# Side-chain preferences of a nanobody designed against the NbdA GGDEF domain

Target, the GGDEF domain of the *Pseudomonas aeruginosa* cyclic di-GMP phosphodiesterase NbdA: KGLAVMFLDLDHFKRINDSLGHDSGDQLLKIVSERIRSVLRDSDVVARFAGDEFCVLADLTQDHEAHILSQRLMQKMKEPIALDGRTLVMTASVGVSLYPNDGEQCEELLKNAGLALHQSKACGRNNAQFFSR

Starting nanobody (VHH), numbered sequentially along the chain: EVQVVESGGGLVQPGGSLRLSCAASGFSFSEGIVIIGWYRQAPGNQHERVAIIINNGFTDYPDSVKGRFTISRDNAKNTGYLQMNSLKSEDTAVYYCATTRIISISEFKLYWGQGTQVTVSS

A model of the two together, with the target as the first chain:
């Protein structure tokens, strides 16, 4: 029994959003939100923050499920998006922490997911990083 | 202004039960991701987590209370609960509710209540 906390950030969203305009940028975020939810089970939670930031909480029965989920999210995010007469390809950076191994306290667990996300961006974006000490 | 207020503490005999409440105001449990935890502190000890619950119903407990304590939440009432059964003298402590709101990937807000005393004695 465990829990995965995943922070997801859309790569280069501001640049893409500036090229699209307000209404199209909002539609892009709606499409992304729908894609993330399509990968998740009903019991999983997703919330969007600050426009292009997402948090996913997923129950785990086996350790390897978090790796599988992160790969499914990454693959789903790469699918082309048809929007405003264009075809867009977007990637995401993902940081993952695992309860309880990466923290039994909420603050530690959340901080460690954020550190993993920072690592993902530092390693070139378009990847998922799991927290490691 | 965000507030978290515990209630339901008191004096109880060993083997008894109590139900603690954690009422929150200034934000909604239904918005975003909110993690509710119950902690306790006996004199001379550090805080011990006794339960957590998150939006999707995930819960966890340390072995010291597993099977005896049950955390729950009622998002419509903006209230969390801790049902404590089969209480032992070792459970005597001040019990605190803490809520953690995820504001962004880099920012969390942690709100503590004032605590409610639970005393288990004959």
């Amino acid at each position: 029994k465990g829990l995965a906390v995943m922070f997801l950030d859309l790569d280069h969203f501001k640049r893409i959003n500036d090229s699209l305009g307000h209404d199209s940028g909002d539609q892009l975020l709606k499409i992304v939100s729908e894609r993330i939810r399509s990968v998740l089970r009903d019991s999983d939670v997703v919330a969007r923050f600050a426009g292009d930031e997402f948090c996913v909480l997923a129950d785990l029965t086996q350790d390897h499920e978090a790796h599988i989920l992160s790969q499914r999210l990454m693959q789903k995010m790469k699918e082309p998006i048809a929007l405003d007469g264009r075809t867009l390809v977007m990637t995401a950076s993902v940081g993952v922490s695992l309860y309880p191994n990466d923290g039994e306290q909420c603050e530690e667990l959340l901080k460690n997911a954020g550190l993993a996300l920072h690592q993902s961006k530092a390693c070139g974006r378009n990847n998922a990083q799991f927290f490691s000490r | 202004e965000v507030q978290v207020v515990e209630s339901g503490g008191g004096l109880v005999q060993p083997g008894g039960s109590l139900r603690l409440s954690c009422a929150a105001s200034g934000f909604s449990f239904s918005e975003g991701i909110v993690i509710i935890g119950w902690y306790r502190q006996a004199p001379g000890n550090q805080h011990e987590r006794v339960a957590i619950i998150i939006n999707n119903g995930f819960t966890d407990y340390p072995d010291s209370v597993k099977g005896r304590f049950t955390i729950s939440r009622d998002n419509a009432k903006n209230t969390g609960y801790l049902q404590m059964n089969s209480l032992k003298s070792e459970d005597t402590a001040v019990y605190y509710c803490a809520t953690t709101r995820i504001i962004s990937i880099s920012e969390f807000k942690l709100y503590w209540g004032q605590g409610t005393q639970v005393t288990v004695s004959s």

The site combines a largely hydrophobic set of target strands, bearing Phe7, Val45, Phe49, Leu57 and Tyr99, with a helical segment bearing Cys106, Glu107 and Leu110. The binder's CDR1 contacts both elements. Its CDR2 gathers around target Val45, Leu57 and Tyr99, while CDR3 covers target Phe7, Phe49 and Leu110.

All structures here are predicted, and the binding outcomes are computed from their interfaces rather than measured. Each variant is built on and compared with the current lead, the best design up to that point.

## CDR3 and the CDR2 asparagines

The first variant has phenylalanine in place of binder Ile103, a CDR3 residue that only grazes target Phe49. The change is predicted to be neutral for binding and is not kept. The ring remains just as marginal to Phe49, which suggests that its extra hydrophobic surface goes largely unused.

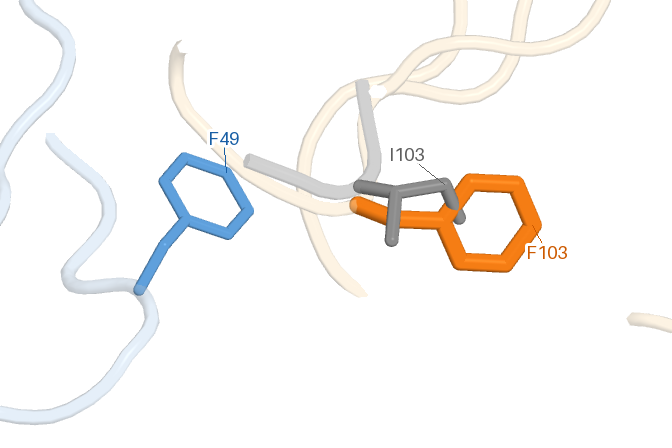
Phenylalanine in place of binder Ile103 near target Phe49, with the old side chain gray, the new one orange and the target blue. Each close-up shows one of several predicted models, with close polar atoms joined by dashes; a bond that most other predictions lack is treated as absent in the text.

The next has tryptophan in place of binder Asn56 and leucine in place of the peripheral Ile103. Asn56 lies against target Ser43 and Val45 and hydrogen-bonds to Asp59 and the Ser43 backbone. According to the prediction, the pair probably makes the binder worse at holding the target, and it is set aside. Neither new side chain can be placed reliably. A bulky indole may fit poorly where a small amide made hydrogen bonds, but the two edits are not separated.

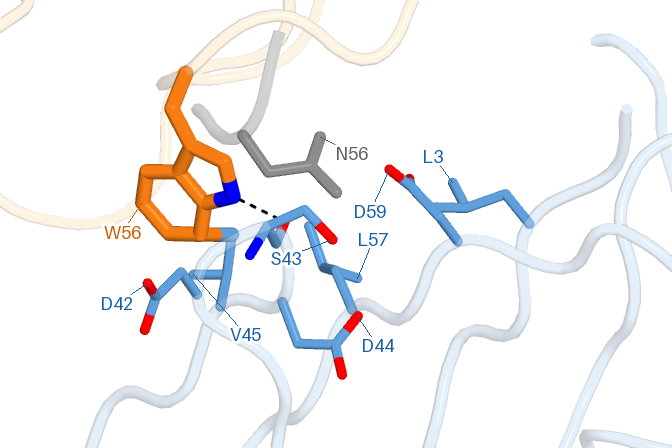
Tryptophan in place of binder Asn56, near target Ser43, Val45 and Asp59.

Proline in place of binder Ile105 comes with glutamine in place of binder Leu110. Ile105 contacts target Phe7, Glu53 and Leu117 and hydrogen-bonds through its backbone to Glu53, whereas the binder's Leu110 scarcely reaches target Glu107. With these edits, the binder likely ranks alongside the current lead in predicted binding, and the lead stands. The new geometry is uncertain. Since proline has no backbone NH to donate, the tie hints that such a bond is dispensable here.

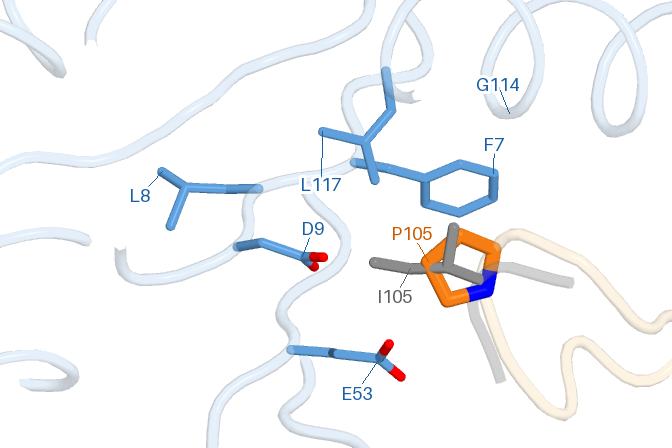
Proline in place of binder Ile105, near target Phe7, Glu53 and Leu117.

Another variant puts asparagine in place of the same Ile105 and leucine in place of binder Asn55, which rests on target Val45. Against the current lead, it ties on predicted affinity and is not adopted. Its contacts are unresolved, but position 105 may not need a large hydrophobic group, unless the two edits offset each other.

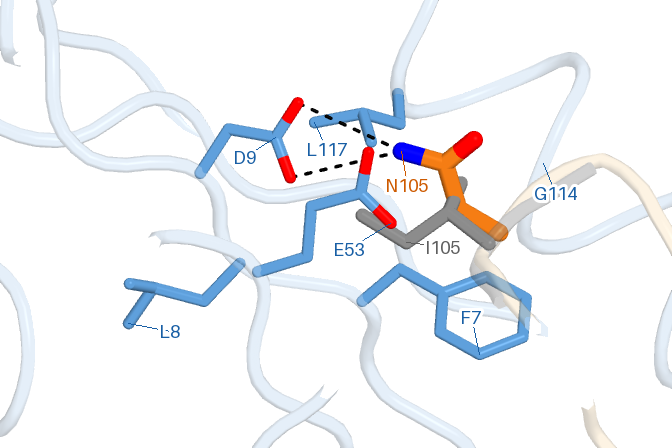
Asparagine in place of binder Ile105, near target Phe7, Asp9 and Glu53.

Arginine in place of binder Ile105 alters the contact with target Phe7, Glu53 and Leu117 without any accompanying edit. So edited, the binder is expected to bind about as strongly, and the lead is unchanged. Arginine could in principle pair with target Glu53, but no dependable pose supports this. The position appears tolerant of quite different chemistries.

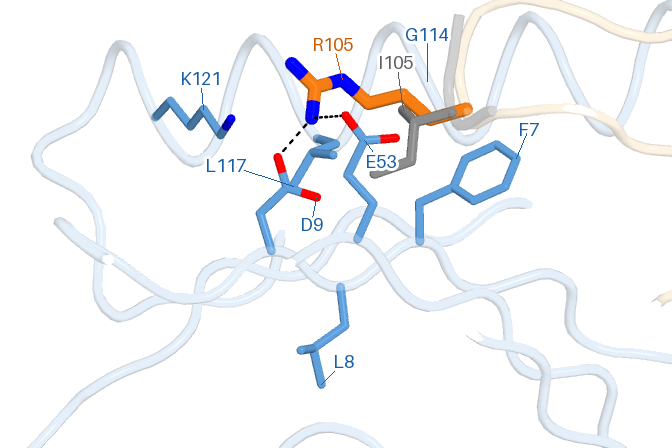
Arginine in place of binder Ile105, near target Phe7, Asp9, Glu53 and Lys121.

The binder is next changed by aspartate in place of Asn56, the hydrogen-bond partner of target Ser43 and Asp59, and phenylalanine in place of Ile103, at the fringe of target Phe49. What follows for binding is a predicted impairment, and both edits are dropped. The pose is uncertain, but the phenylalanine alone is neutral on this lead, which points to the aspartate. A carboxylate would lose the amide's donor group and could repel target Asp59.

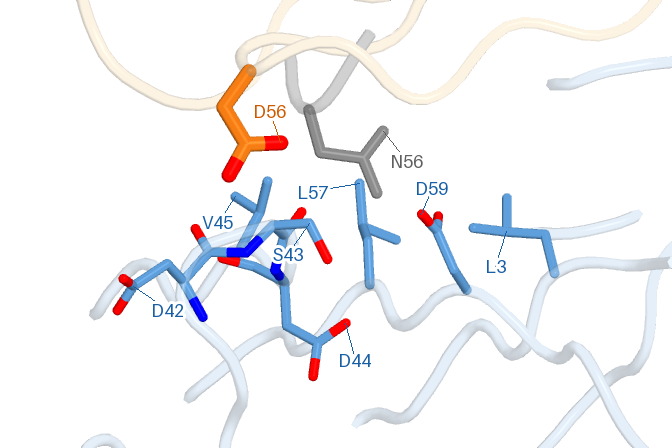
Aspartate in place of binder Asn56, near target Ser43, Asp44 and Asp59.

## CDR3 against the target's phenylalanines

Valine in place of binder Ile102, which contacts target Phe49 and Leu110, is combined with proline in place of binder Ile105, beside target Phe7, Glu53 and Leu117. The double change is predicted to help binding, and this variant becomes the current lead. Val102 keeps both partners and adds target Phe7. Pro105 retains target Phe7 and Glu53 but gives up Leu117 and the backbone hydrogen bond. A more compact, stiffer loop may sit better on this aromatic patch, though neither edit can be credited alone.

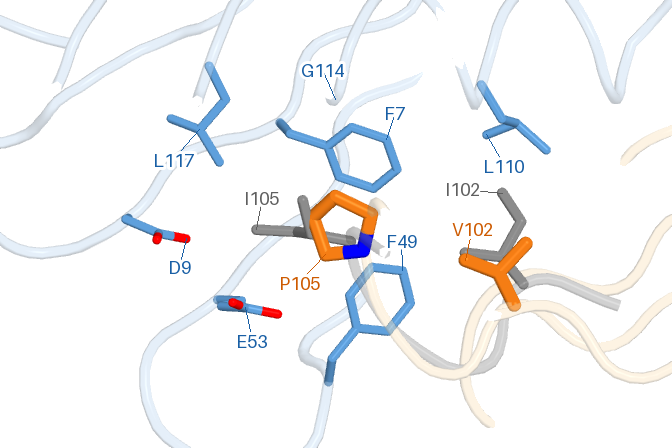
Valine in place of binder Ile102 and proline in place of Ile105, near target Phe7, Phe49, Glu53 and Leu110.

Tryptophan in place of binder Val102, amid target Phe7, Phe49 and Leu110, is paired with valine in place of binder Phe108, which also leans on target Leu110. According to the prediction, these edits make the binder far worse at holding the target, and they are discarded. No reliable arrangement emerges. Crowding at 102, lost hydrophobic coverage at 108, or both could be responsible.

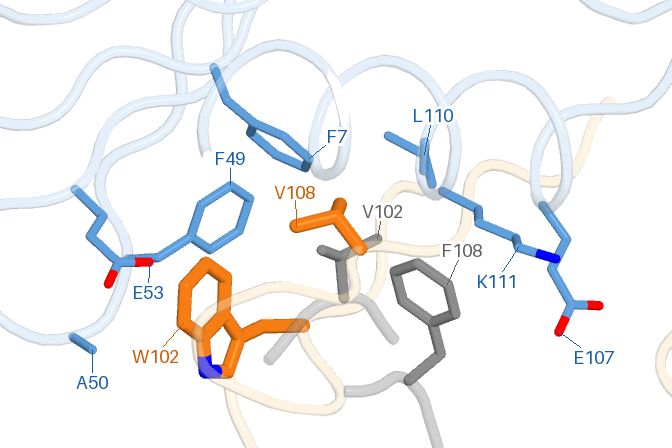
Tryptophan in place of binder Val102 and valine in place of Phe108, near target Phe7, Phe49 and Leu110.

## The target helix and the edge of CDR3

The following variant has phenylalanine in place of binder Ile35 and tryptophan in place of binder Ile52. Both isoleucines touch target Cys106, and Ile35 also meets target Leu110. With these edits, the binder likely ranks above the current lead in predicted binding, and both are carried forward. Phe35 keeps the same partners, while Trp52 spans target Cys106 and Tyr99. An indole bridging helix and strand is a plausible benefit, although this comparison does not separate the edits.

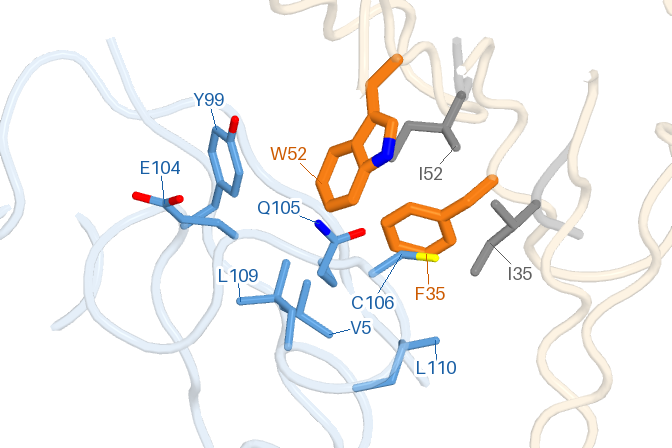
Phenylalanine in place of binder Ile35 and tryptophan in place of Ile52, near target Tyr99, Cys106 and Leu110.

Phenylalanine in place of binder Ile103, which still only brushes target Phe49, now recurs on this background. Against the current lead, the variant wins on predicted affinity by a wide margin and replaces it. Phe103 itself remains peripheral. Elsewhere, binder Trp52 gains a hydrogen bond to the backbone of target Glu104 and binder Phe35 reaches target Glu107, while binder Val102 loses target Phe7. These shifts do not explain so large a gain. The edit is neutral in the starting design, so its effect evidently depends on the surrounding sequence.

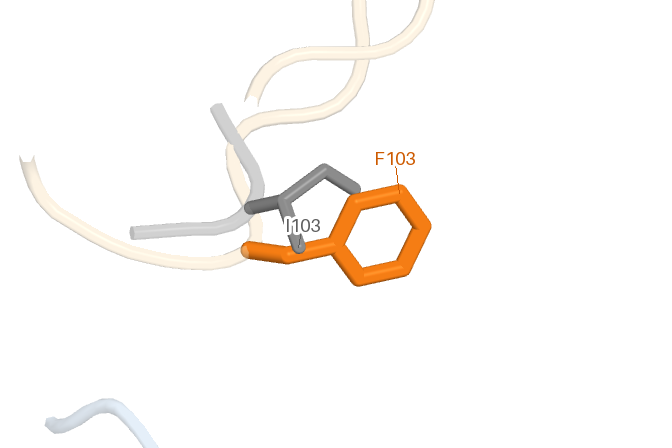
Phenylalanine in place of binder Ile103, with no target residue near enough to be drawn.

Isoleucine in place of binder Phe35 removes a ring that touches target Cys106, Glu107 and Leu110. With this reversion, the binder is expected to bind slightly more strongly, and it becomes the current lead. Ile35 contacts only Cys106, but binder Thr100 gains a hydrogen bond to target Glu107, perhaps because the smaller residue leaves room. The result also suggests that Trp52 is the useful member of the earlier aromatic pair.

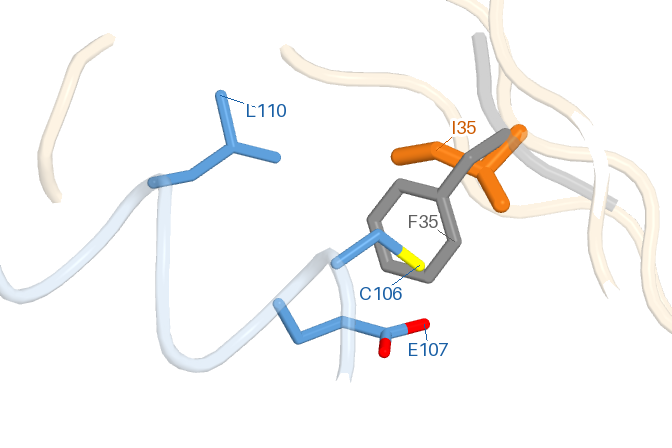
Isoleucine in place of binder Phe35, near target Cys106, Glu107 and Leu110.

## CDR2 and CDR3 across the strands and helix

The binder is changed by lysine in place of Thr59, which has no consistent target contact, and asparagine in place of Asp60, which rests against and hydrogen-bonds to target Tyr99. What follows for predicted binding is no net effect, so the lead stays. Lys59 finds no lasting partner, and Asn60 preserves the hydrogen bond, suggesting that this interaction does not require a charge.

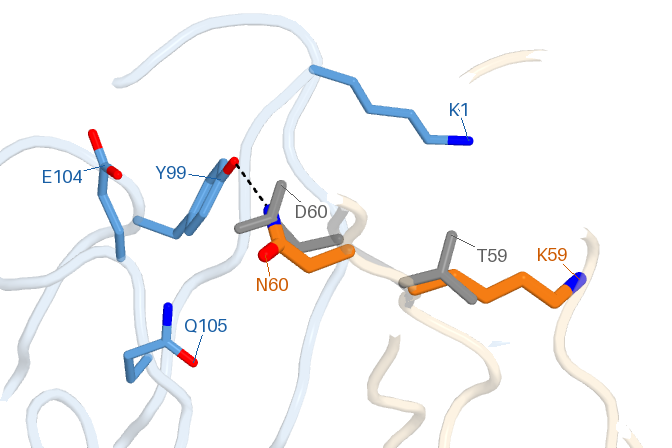
Lysine in place of binder Thr59 and asparagine in place of Asp60, near target Lys1, Tyr99 and Glu104.

Phenylalanine in place of binder Ile54, which contacts target Leu57, accompanies isoleucine in place of binder Phe103, at the margin of target Phe49. The combination is predicted to be neutral for binding and is not retained. Phe54 adds target Leu3 and Leu109, Ile103 stays marginal, and binder Arg49 exchanges polar partners, losing its salt bridge to target Glu107. Gains and losses may cancel, or both edits may matter little here.

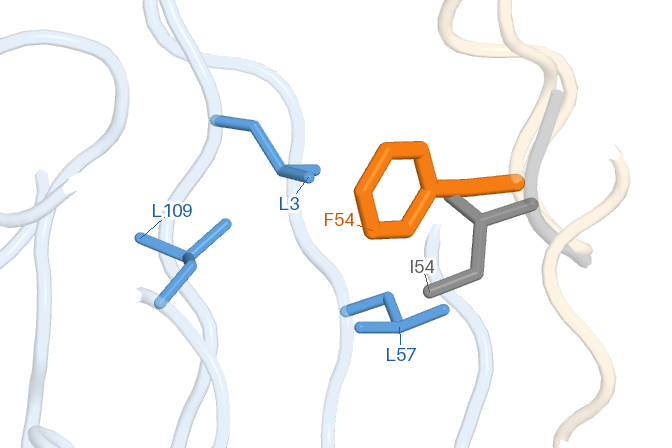
Phenylalanine in place of binder Ile54, near target Leu3, Leu57 and Leu109.

Methionine in place of the same peripheral Phe103 is joined by tyrosine in place of binder Phe108, which lies on target Glu107 and Leu110. According to the prediction, the binder is no better or worse at holding the target, and the lead is kept. Met103 hardly meets target Phe49. Tyr108 stays on target Leu110 and hydrogen-bonds to the backbone of that residue and Lys111. The new bonds may merely repay the cost of removing water from the hydroxyl.

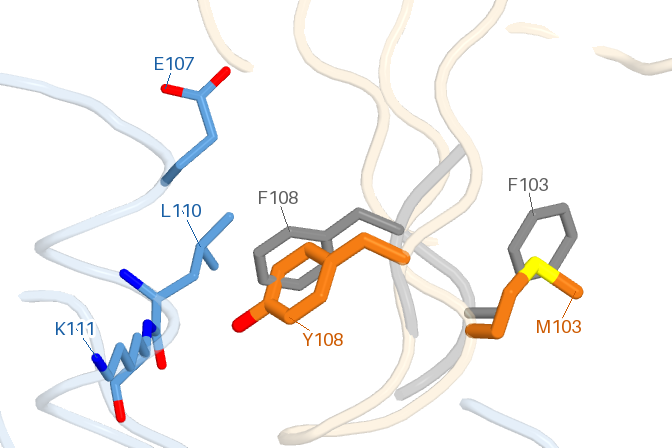
Methionine in place of binder Phe103 and tyrosine in place of Phe108, with target Glu107, Leu110 and Lys111.

Phenylalanine in place of binder Ile54, on target Leu57, is also combined with leucine in place of binder Val102, on target Phe49. With these edits, the binder likely ranks below the current lead in predicted binding, and neither is kept. Both side chains touch more of the target: Phe54 adds Leu3, and Leu102 adds Phe7, Cys55 and Leu110. However, binder Arg49 loses its salt bridge and binder Trp52 its hydrogen bond. The tied Phe54 variant shares those losses, so crowding at 102 is a plausible, though unisolated, cause.

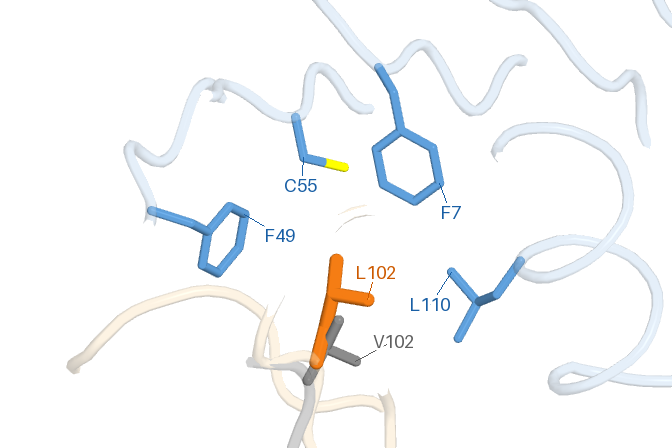
Leucine in place of binder Val102, near target Phe7, Phe49, Cys55 and Leu110.

Isoleucine in place of binder Trp52 is paired with asparagine in place of binder Asp60, a hydrogen-bond partner of target Tyr99. Trp52 covers target Tyr99, Gln105 and Cys106 and bonds to the Glu104 backbone. Against the current lead, this variant loses heavily on predicted affinity and is rejected. Ile52 reaches only Cys106, whereas Asn60 keeps its hydrogen bond. Because Asn60 is tolerated alongside Lys59, loss of the indole's broad face and NH donor is the likelier explanation.

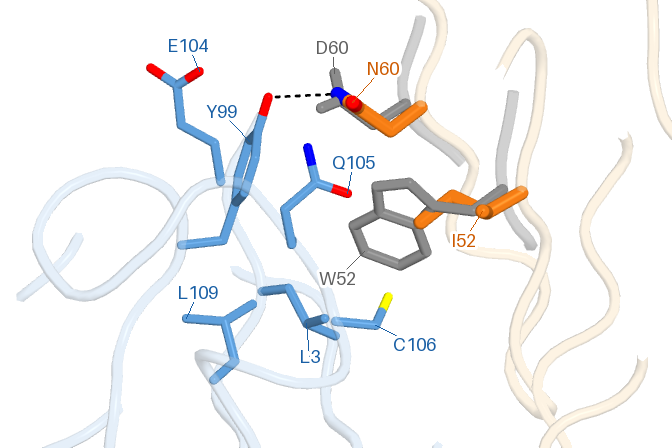
Isoleucine in place of binder Trp52 and asparagine in place of Asp60, near target Tyr99, Glu104, Gln105 and Cys106.

## The interface as a whole

The best design carries Trp52, Val102, Phe103 and Pro105, with Ile35 restored. Its interface is modelled with confidence, and its predicted binding is far better than that of the starting nanobody.

Its sequence is: EVQVVESGGGLVQPGGSLRLSCAASGFSFSEGIVIIGWYRQAPGNQHERVAWIINNGFTDYPDSVKGRFTISRDNAKNTGYLQMNSLKSEDTAVYYCATTRVFSPSEFKLYWGQGTQVTVSS

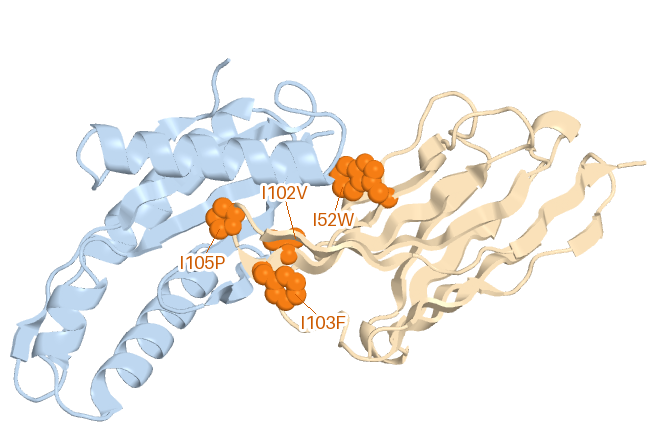
The final complex, with the target pale blue, the binder pale orange and side chains that differ from the start as orange spheres.

The predictions favor a hydrophobic center with polar contacts around it. Binder Ile33, Ile54 and Phe58 cover the target strands, while tryptophan at binder position 52 links target Tyr99 to the start of the helix. Along that helix, isoleucine is slightly preferred to phenylalanine at binder position 35, and either phenylalanine or tyrosine appears acceptable at 108. The polar contacts run from binder Asn56 to target Asp59, from binder Asp60 (or asparagine) to target Tyr99, and from binder Arg49 and Thr100 to target Glu107.

In CDR3, the predictions favor compact Val102 together with Pro105 over target Phe49 and Phe7. Phenylalanine at binder position 103 is strongly favored in one background, but it is neutral in another and replaceable when accompanied by other edits. The changes to avoid, all inferred from paired edits, are aspartate and probably tryptophan at 56, a return to isoleucine at 52, and leucine or tryptophan at 102, the latter seen together with loss of the ring at 108. Additional contacts alone are a poor guide to predicted affinity at this site.